Binder design against a TIGR02594 family protein

The target is a TIGR02594 family protein from Pseudomonadota.

Target sequence: MRYLRFCVVIVEPRWLLVAEEELGIKEVEGQKKHNPRILAYHATTNLGATDDETAWCSGFVNWAMLAAGHEGTGRANARSWMDWGQGLSEPAHGCITVLWRVSRGDWRGHVGFLVGIEREQVYLLGGNQKNSVSIQPYPCKRVLGFRWPGEDNE

Starting minibinder: MSPEEVFEKMMEKLERQAKMFKKMVKKLKELGKEEGLPEVAEYEIEFLLGYFERFYERKERRLKRRGVSPKELEKFKKEFEEFMKELEEMAKQ

This is the structural model for those sequences.
Amino acid sequence: MRYLRFCVVIVEPRWLLVAEEELGIKEVEGQKKHNPRILAYHATTNLGATDDETAWCSGFVNWAMLAAGHEGTGRANARSWMDWGQGLSEPAHGCITVLWRVSRGDWRGHVGFLVGIEREQVYLLGGNQKNSVSIQPYPCKRVLGFRWPGEDNE
Amino acid sequence: MSPEEVFEKMMEKLERQAKMFKKMVKKLKELGKEEGLPEVAEYEIEFLLGYFERFYERKERRLKRRGVSPKELEKFKKEFEEFMKELEEMAKQ
Repeated sequence: MRYLRFCVVIVEPRWLLVAEEELGIKEVEGQKKHNPRILAYHATTNLGATDDETAWCSGFVNWAMLAAGHEGTGRANARSWMDWGQGLSEPAHGCITVLWRVSRGDWRGHVGFLVGIEREQVYLLGGNQKNSVSIQPYPCKRVLGFRWPGEDNE
Repeated sequence: MSPEEVFEKMMEKLERQAKMFKKMVKKLKELGKEEGLPEVAEYEIEFLLGYFERFYERKERRLKRRGVSPKELEKFKKEFEEFMKELEEMAKQ
């Protein structure tokens, strides 16, 4: 076991700790108005998202960043995160991970926090994954980029 | 960057963040009304105010570490307090 693995575990970002507390928040048909957390996620964006299925994945990431004292994008569009913060050449635990949907050239996407990589899949802690805040795998080939807060957030 | 440049950038960030939180308060009130959950929205707005305060605390600590003068730190604090008052007033509307 290398020291680098322990150092990565030690460097747990605050926003990931905040996001982990939301695991299990779920939108239930007919009960949407009784889940205050999802209202809070929606409030962080313009809600004019161009993809209903990804409407609150960006809202969740925005919410977690704001709750941790950072800035977000304020946008419901998941690919808005590609212009946020700084890009990472290698993934880091808890980094914001942006995926394409349909194709790389399309506008649709998905976004969540990286919590693992295994067998060519990224594991993202994210909102609106199976209608919930959960951890789900996605093919690495769908990754558009990995983002981290800018230098002013350190 | 010099402490003065750090201070100026941080003042811009504070203003930008305050505008974002104002938009979130307005939107949360709208969503609460639309969903028939005004008391829930009010509860969530309380959390938003706390998040804005946490943002201020993080940035104030960074300003101190970067050697920003006491006069500039006081100005940063007063600006935050003014934005917070505005948010609190909006929350009550």

None of these binders was made or assayed, so every structure and binding outcome below is a computed prediction.

Mutant 1. Changing the binder's E to D at position 35, E to Q at position 44 and F to L at position 47 gave weaker predicted binding than the start. Binder E44, on the second helix, had formed a salt bridge with target R37, while E35 lay against target K33 and F47 only grazed R37. The mutant had no reliable pose. Losing the charge pair was a plausible cause, though the changes were not separated.

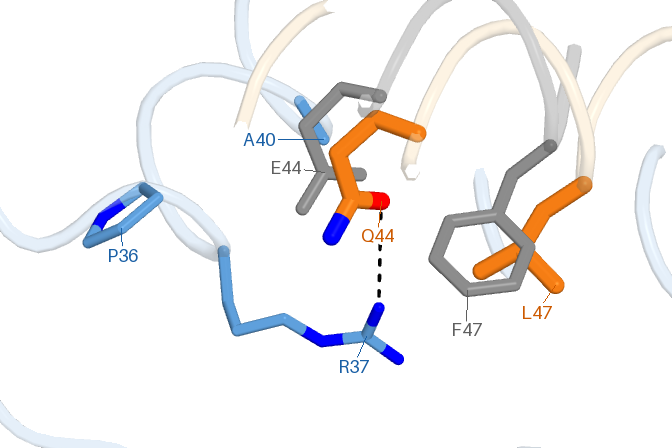
Binder changes E to Q at position 44 and F to L at position 47 near target P36, R37 and A40, with old side chains gray, new ones orange and target residues blue. The close-ups each come from a single predicted structure, whose polar contacts are dashed; a bond that most other predictions lack is treated as absent in the text.

Mutant 2. With M to H at position 20, E to L at position 44 and F to S at position 55, the binder ranked worse than the start. No dependable placement emerged. Leucine could not pair with target R37, and serine gave up the ring that had rested on target E71. Either loss may have mattered; binder M20 had scarcely reached target G74.

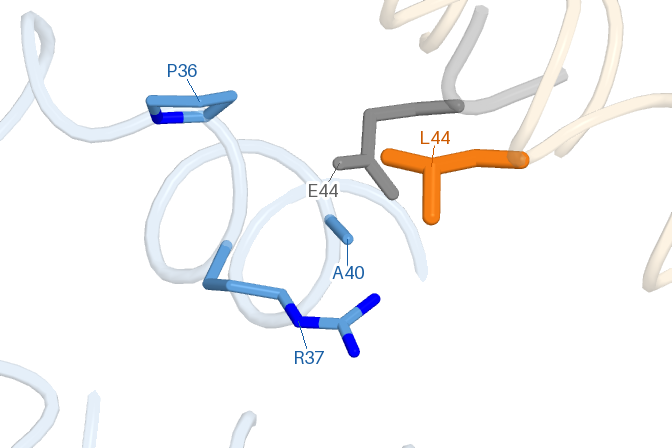
E to L at binder position 44, beside target P36, R37 and A40.

Mutant 3. K to R at position 13, Q to L at position 17 and K to N at position 27, all on the first helix, weakened predicted binding. Binder K13 had paired with target E71, and Q17 had brushed target L66, H70 and E71. Binder K27 had lain across target A43 and L47 and hydrogen-bonded to the T45 backbone, a reach that asparagine might lack. With the pose uncertain, no single change could be blamed.

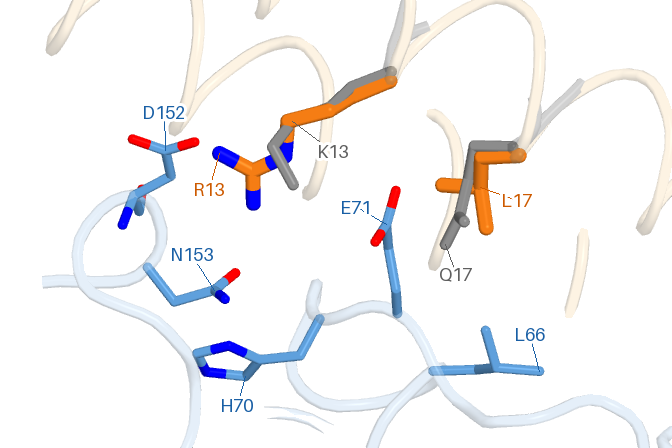
K to R at binder position 13 and Q to L at position 17, laid onto the earlier pose near target L66, H70, E71, D152 and N153.

Mutant 4. The combination of L to V at position 28, L to F at position 37 and R to A at position 65 ranked worse. Binder L28 had packed against target L39 and A43, the loop residue L37 had touched target K33, and R65 had hardly met target E154. The shorter valine may have left a gap in a nonpolar contact, but there was no trustworthy pose to confirm it.

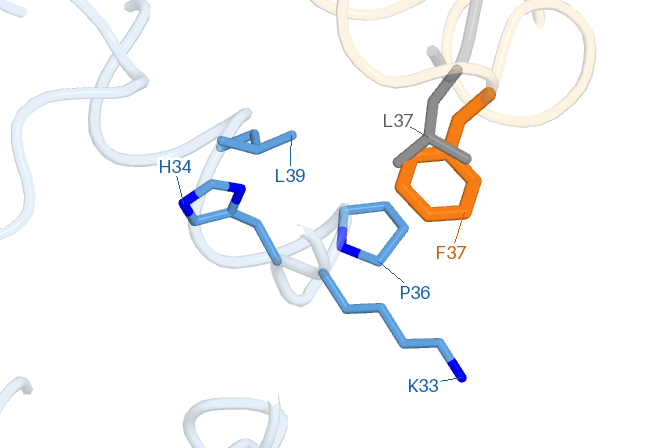
L to F at binder position 37, near target K33, H34, P36 and L39.

Mutant 5. Q to L at position 17, made alone, gave weaker predicted binding, and the binder could no longer be placed with confidence. The glutamine had only skimmed target L66, H70 and E71, so its contacts did not explain the result.

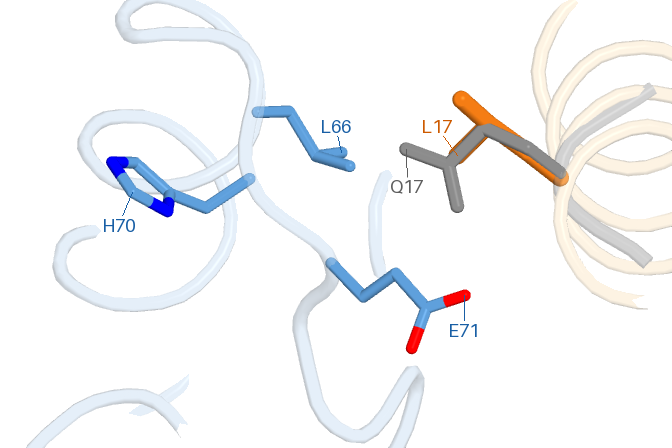
Q to L at binder position 17, laid onto the earlier pose beside target L66, H70 and E71.

Mutant 6. After E to Y at position 35, the ranking was about the same. The tyrosine, at the end of the first helix, packed on target H34 and L39 instead of K33, and binder L37 also lost touch with K33. This looked like an even trade, and the start remained the running best.

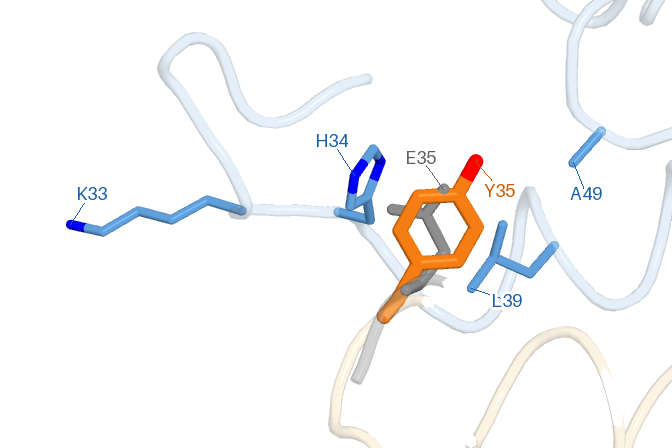
E to Y at binder position 35, with target K33, H34, L39 and A49.

Mutant 7. L to Q at position 37 left predicted binding essentially unchanged. The loop residue came off target K33 and just grazed K32, while binder E35 gained a hydrogen bond to target H34. The loop apparently did not need a hydrophobic side chain here. The change was not kept.

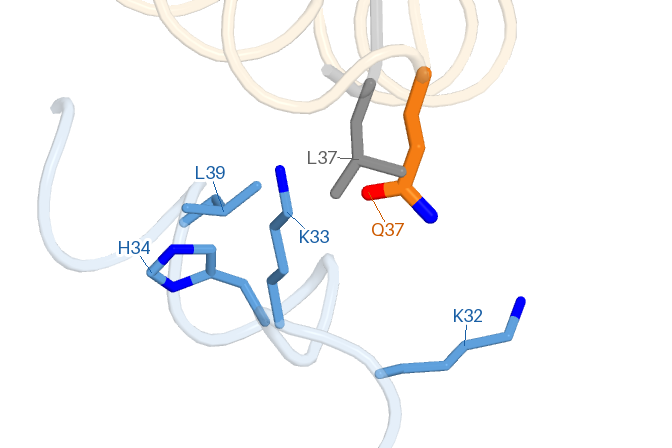
L to Q at binder position 37, with target K32, K33, H34 and L39.

Mutant 8. A mutant carrying E to L at position 44, Y to K at position 51 and R to Q at position 54 ranked worse, with no credible pose. Besides removing the partner of target R37, it put a charge where binder Y51 had covered target W63, L66 and A67, a nonpolar patch likely to suit lysine poorly. It also replaced R54, which had hydrogen-bonded to the backbone of target A67.

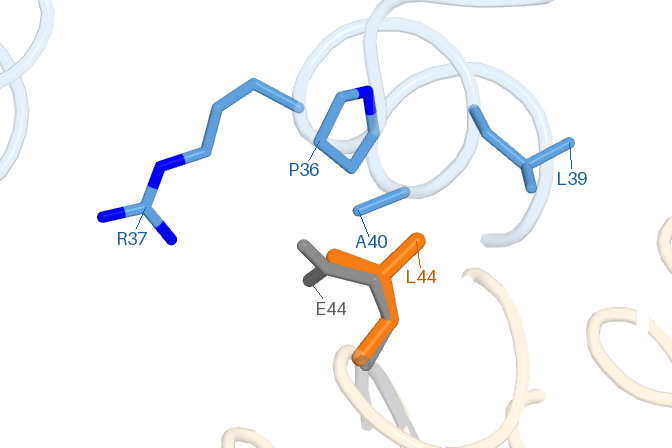
E to L at binder position 44, near target P36, R37, L39 and A40.

Mutant 9. Predicted binding was weaker with L to Q at position 31, Y to F at position 51 and R to E at position 54. Binder R54 had sat close to the like charge of target R14, so glutamate might have seemed a better match. However, R54 had also packed on target A68 and G69 and bonded to the A67 backbone, where exposed carbonyls would tend to repel an acid. The mutant also lost the tyrosine hydroxyl and the leucine that had touched target L39. Its pose was too uncertain to tell these effects apart.

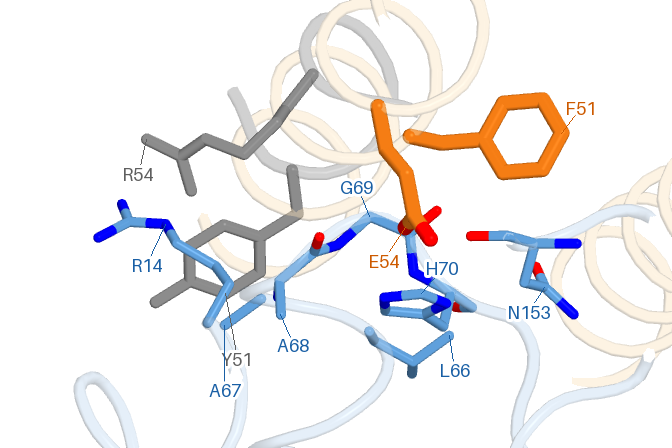
Y to F at binder position 51 and R to E at position 54, laid onto the earlier pose near target R14, L66 through H70, and N153.

Mutant 10. Q to I at position 17, E to K at position 35 and E to L at position 44 together ranked worse, and no reliable complex resulted. The new lysine replaced an acid beside target K33, inviting repulsion, and the salt bridge to target R37 was again impossible. Every mutant that replaced binder E44 had ranked worse, although each carried other changes.

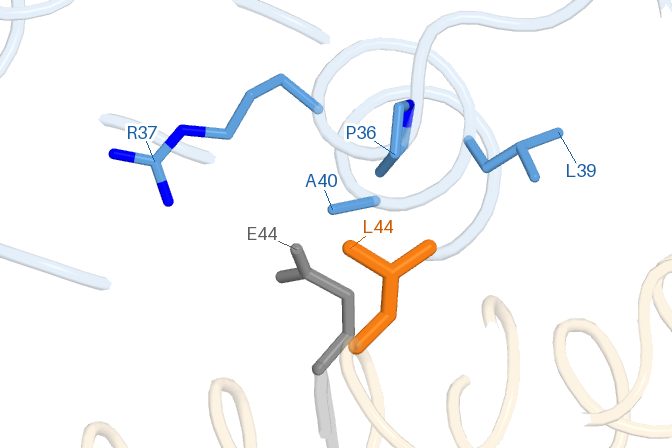
E to L at binder position 44, shown with target P36, R37, L39 and A40.

Mutant 11. K to R at position 13, on its own, ranked better and became the running best. Arginine kept the salt bridge to target E71 and the packing on D152, and added a hydrogen bond to the D152 backbone. Its broad guanidinium group probably served both sites more easily than lysine's single amine. Elsewhere, binder M20 and K23 gained contact with target L47, while M24 came off target A43 and L37 off target K33. The same change had been in mutant 3, so the accompanying changes apparently outweighed it there.

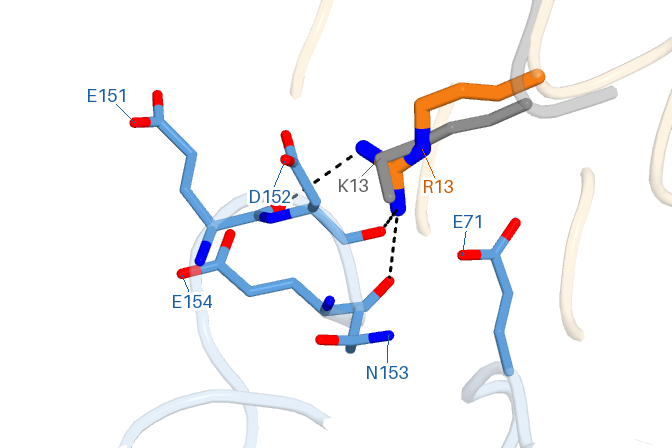
K to R at binder position 13, with target E71, E151, D152, N153 and E154.

Mutant 12. R to K at position 13, M to P at position 24 and Y to A at position 51 gave weaker predicted binding than the running best. The lysine only brushed target E151 and E154. Proline, which tends to disrupt a helix, kept contact with target T44 but lost L47 and L66. Alanine reached only target A67, whereas the tyrosine had also covered W63 and L66 and hydrogen-bonded to W63. All three positions lost contacts, so the cost may have been shared.

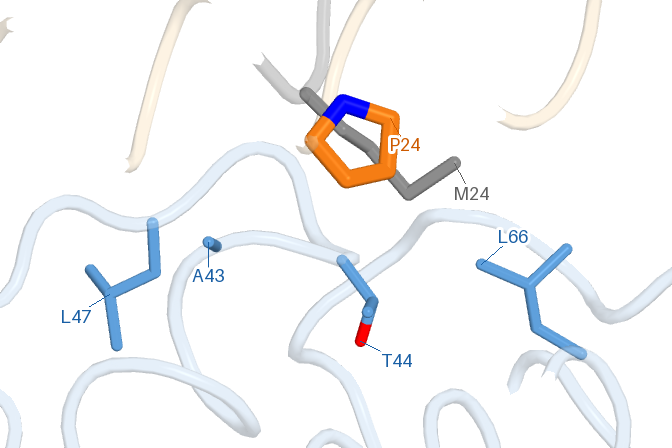
M to P at binder position 24, with target A43, T44, L47 and L66.

Mutant 13. With Q to L at position 17, M to T at position 24 and Y to H at position 51, the binder ranked far better and became the running best, with R13 retained. The pose shifted. Binder L17 packed on target G69 and H70, where glutamine had touched E71. T24 sat against target A43, T44 and L66, and H51 left W63 and L66 to pack on V18 and A67. Binder R13 traded its salt bridge with target E71 for a hydrogen bond to the G69 backbone, M20 moved from target L47 to E71, and L28 gained target A40. The smaller side chains at 24 and 51 may have let the helices settle differently, but no change was isolated here. Since L17 alone had ranked worse in mutant 5, its effect seemed to depend on the rest of the binder.

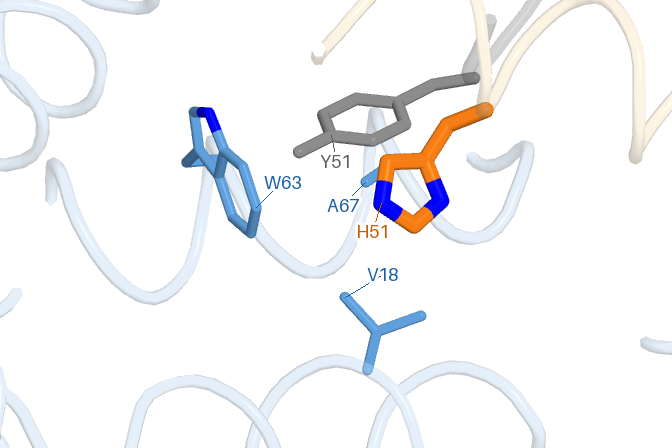
Y to H at binder position 51, with the old binder laid onto the new pose near target V18, W63 and A67.

Mutant 14. L to E at position 31, V to E at position 40 and H to Y at position 51 ranked worse than the running best. The binder took a different pose altogether: E31 paired with target K130, E40 made no lasting contact, and Y51 hydrogen-bonded to target E20 and packed on L23, V115 and I135. Binder L31 had covered target L39, H42 and A43, and V40 had rested on target P36. Putting acids into these largely nonpolar contacts may have displaced the binder, though the returning tyrosine could have contributed.

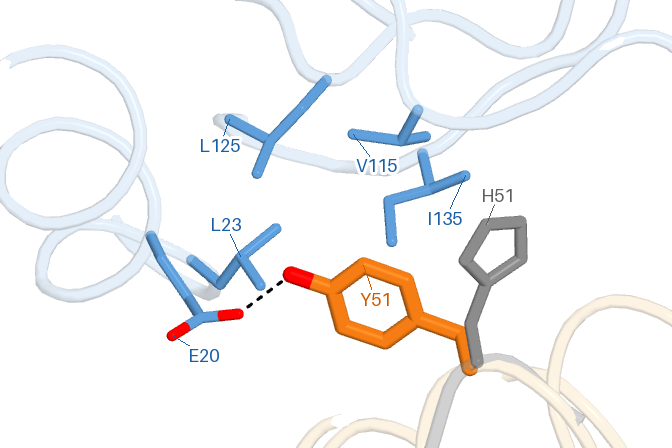
H to Y at binder position 51, with the old binder laid onto the new pose near target E20, L23, V115, L125 and I135.

Mutant 15. Predicted binding was far weaker after T to D at position 24, V to I at position 40 and L to D at position 48, and no convincing pose remained. Binder T24 had packed on target A43, T44 and L66, and L48 on target W63 and A67. Burying aspartates against these uncharged surfaces was a likelier cause than the modest enlargement beside target P36, though none was tried alone.

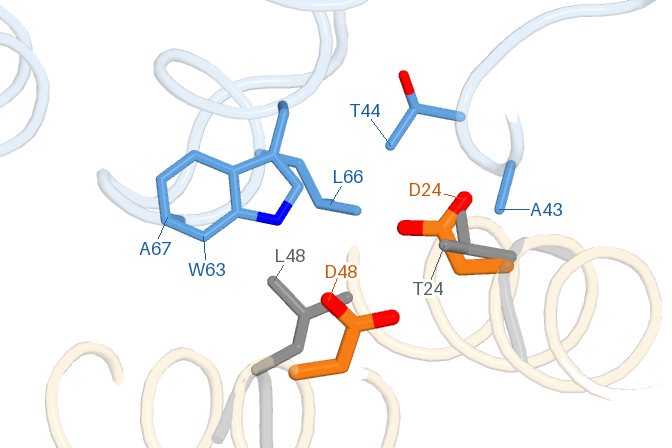
T to D at binder position 24 and L to D at position 48, laid onto the earlier pose near target A43, T44, W63, L66 and A67.

The best design overall was mutant 13, which ranked far better than the start and had a confidently predicted interface. It carried K to R at position 13, Q to L at position 17, M to T at position 24 and Y to H at position 51.

Final sequence: MSPEEVFEKMMERLERLAKMFKKTVKKLKELGKEEGLPEVAEYEIEFLLGHFERFYERKERRLKRRGVSPKELEKFKKEFEEFMKELEEMAKQ

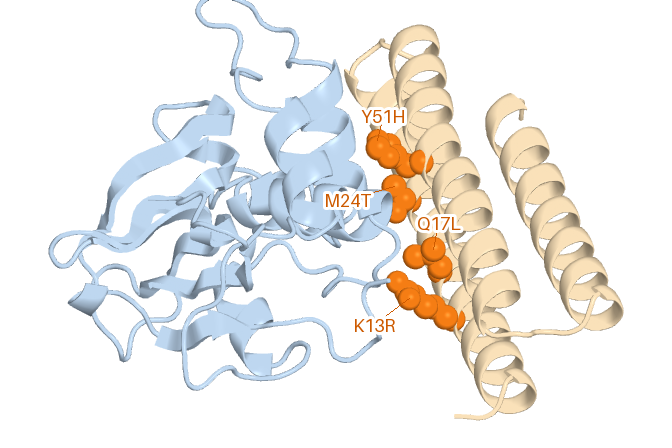
The whole final complex, with the target pale blue, the binder pale orange and the side chains that differ from the start as orange spheres.

The predictions favored two binder helices laid over a mostly nonpolar target surface. Binder F21, T24, L28 and L31 covered target L39, A40, H42, A43, T44 and L66, while V40, F47, L48 and H51 met target P36, R37, W63, A67 and V18. These positions appeared to need uncharged side chains, mostly hydrophobic. The compact T24 and H51, with L17 against target G69 and H70, were favored as a set.

Around that core, the predictions favored arginine at binder position 13, the only single change that ranked better; it ended up bonded to the backbone of target G69 and D152. The best design also kept E44 opposite target R37, paired R16 and R62 with target E71 and E154, and used K27 to reach the backbone of target L47. Binder positions 35 and 37 each tolerated a substitution without gain.

The predictions disfavored mutants that put charges at binder positions 24, 31, 40, 48 or 51, placed proline in the first helix, or removed the acid at 44. Those warnings all came from combined changes, so they were less certain for any one position.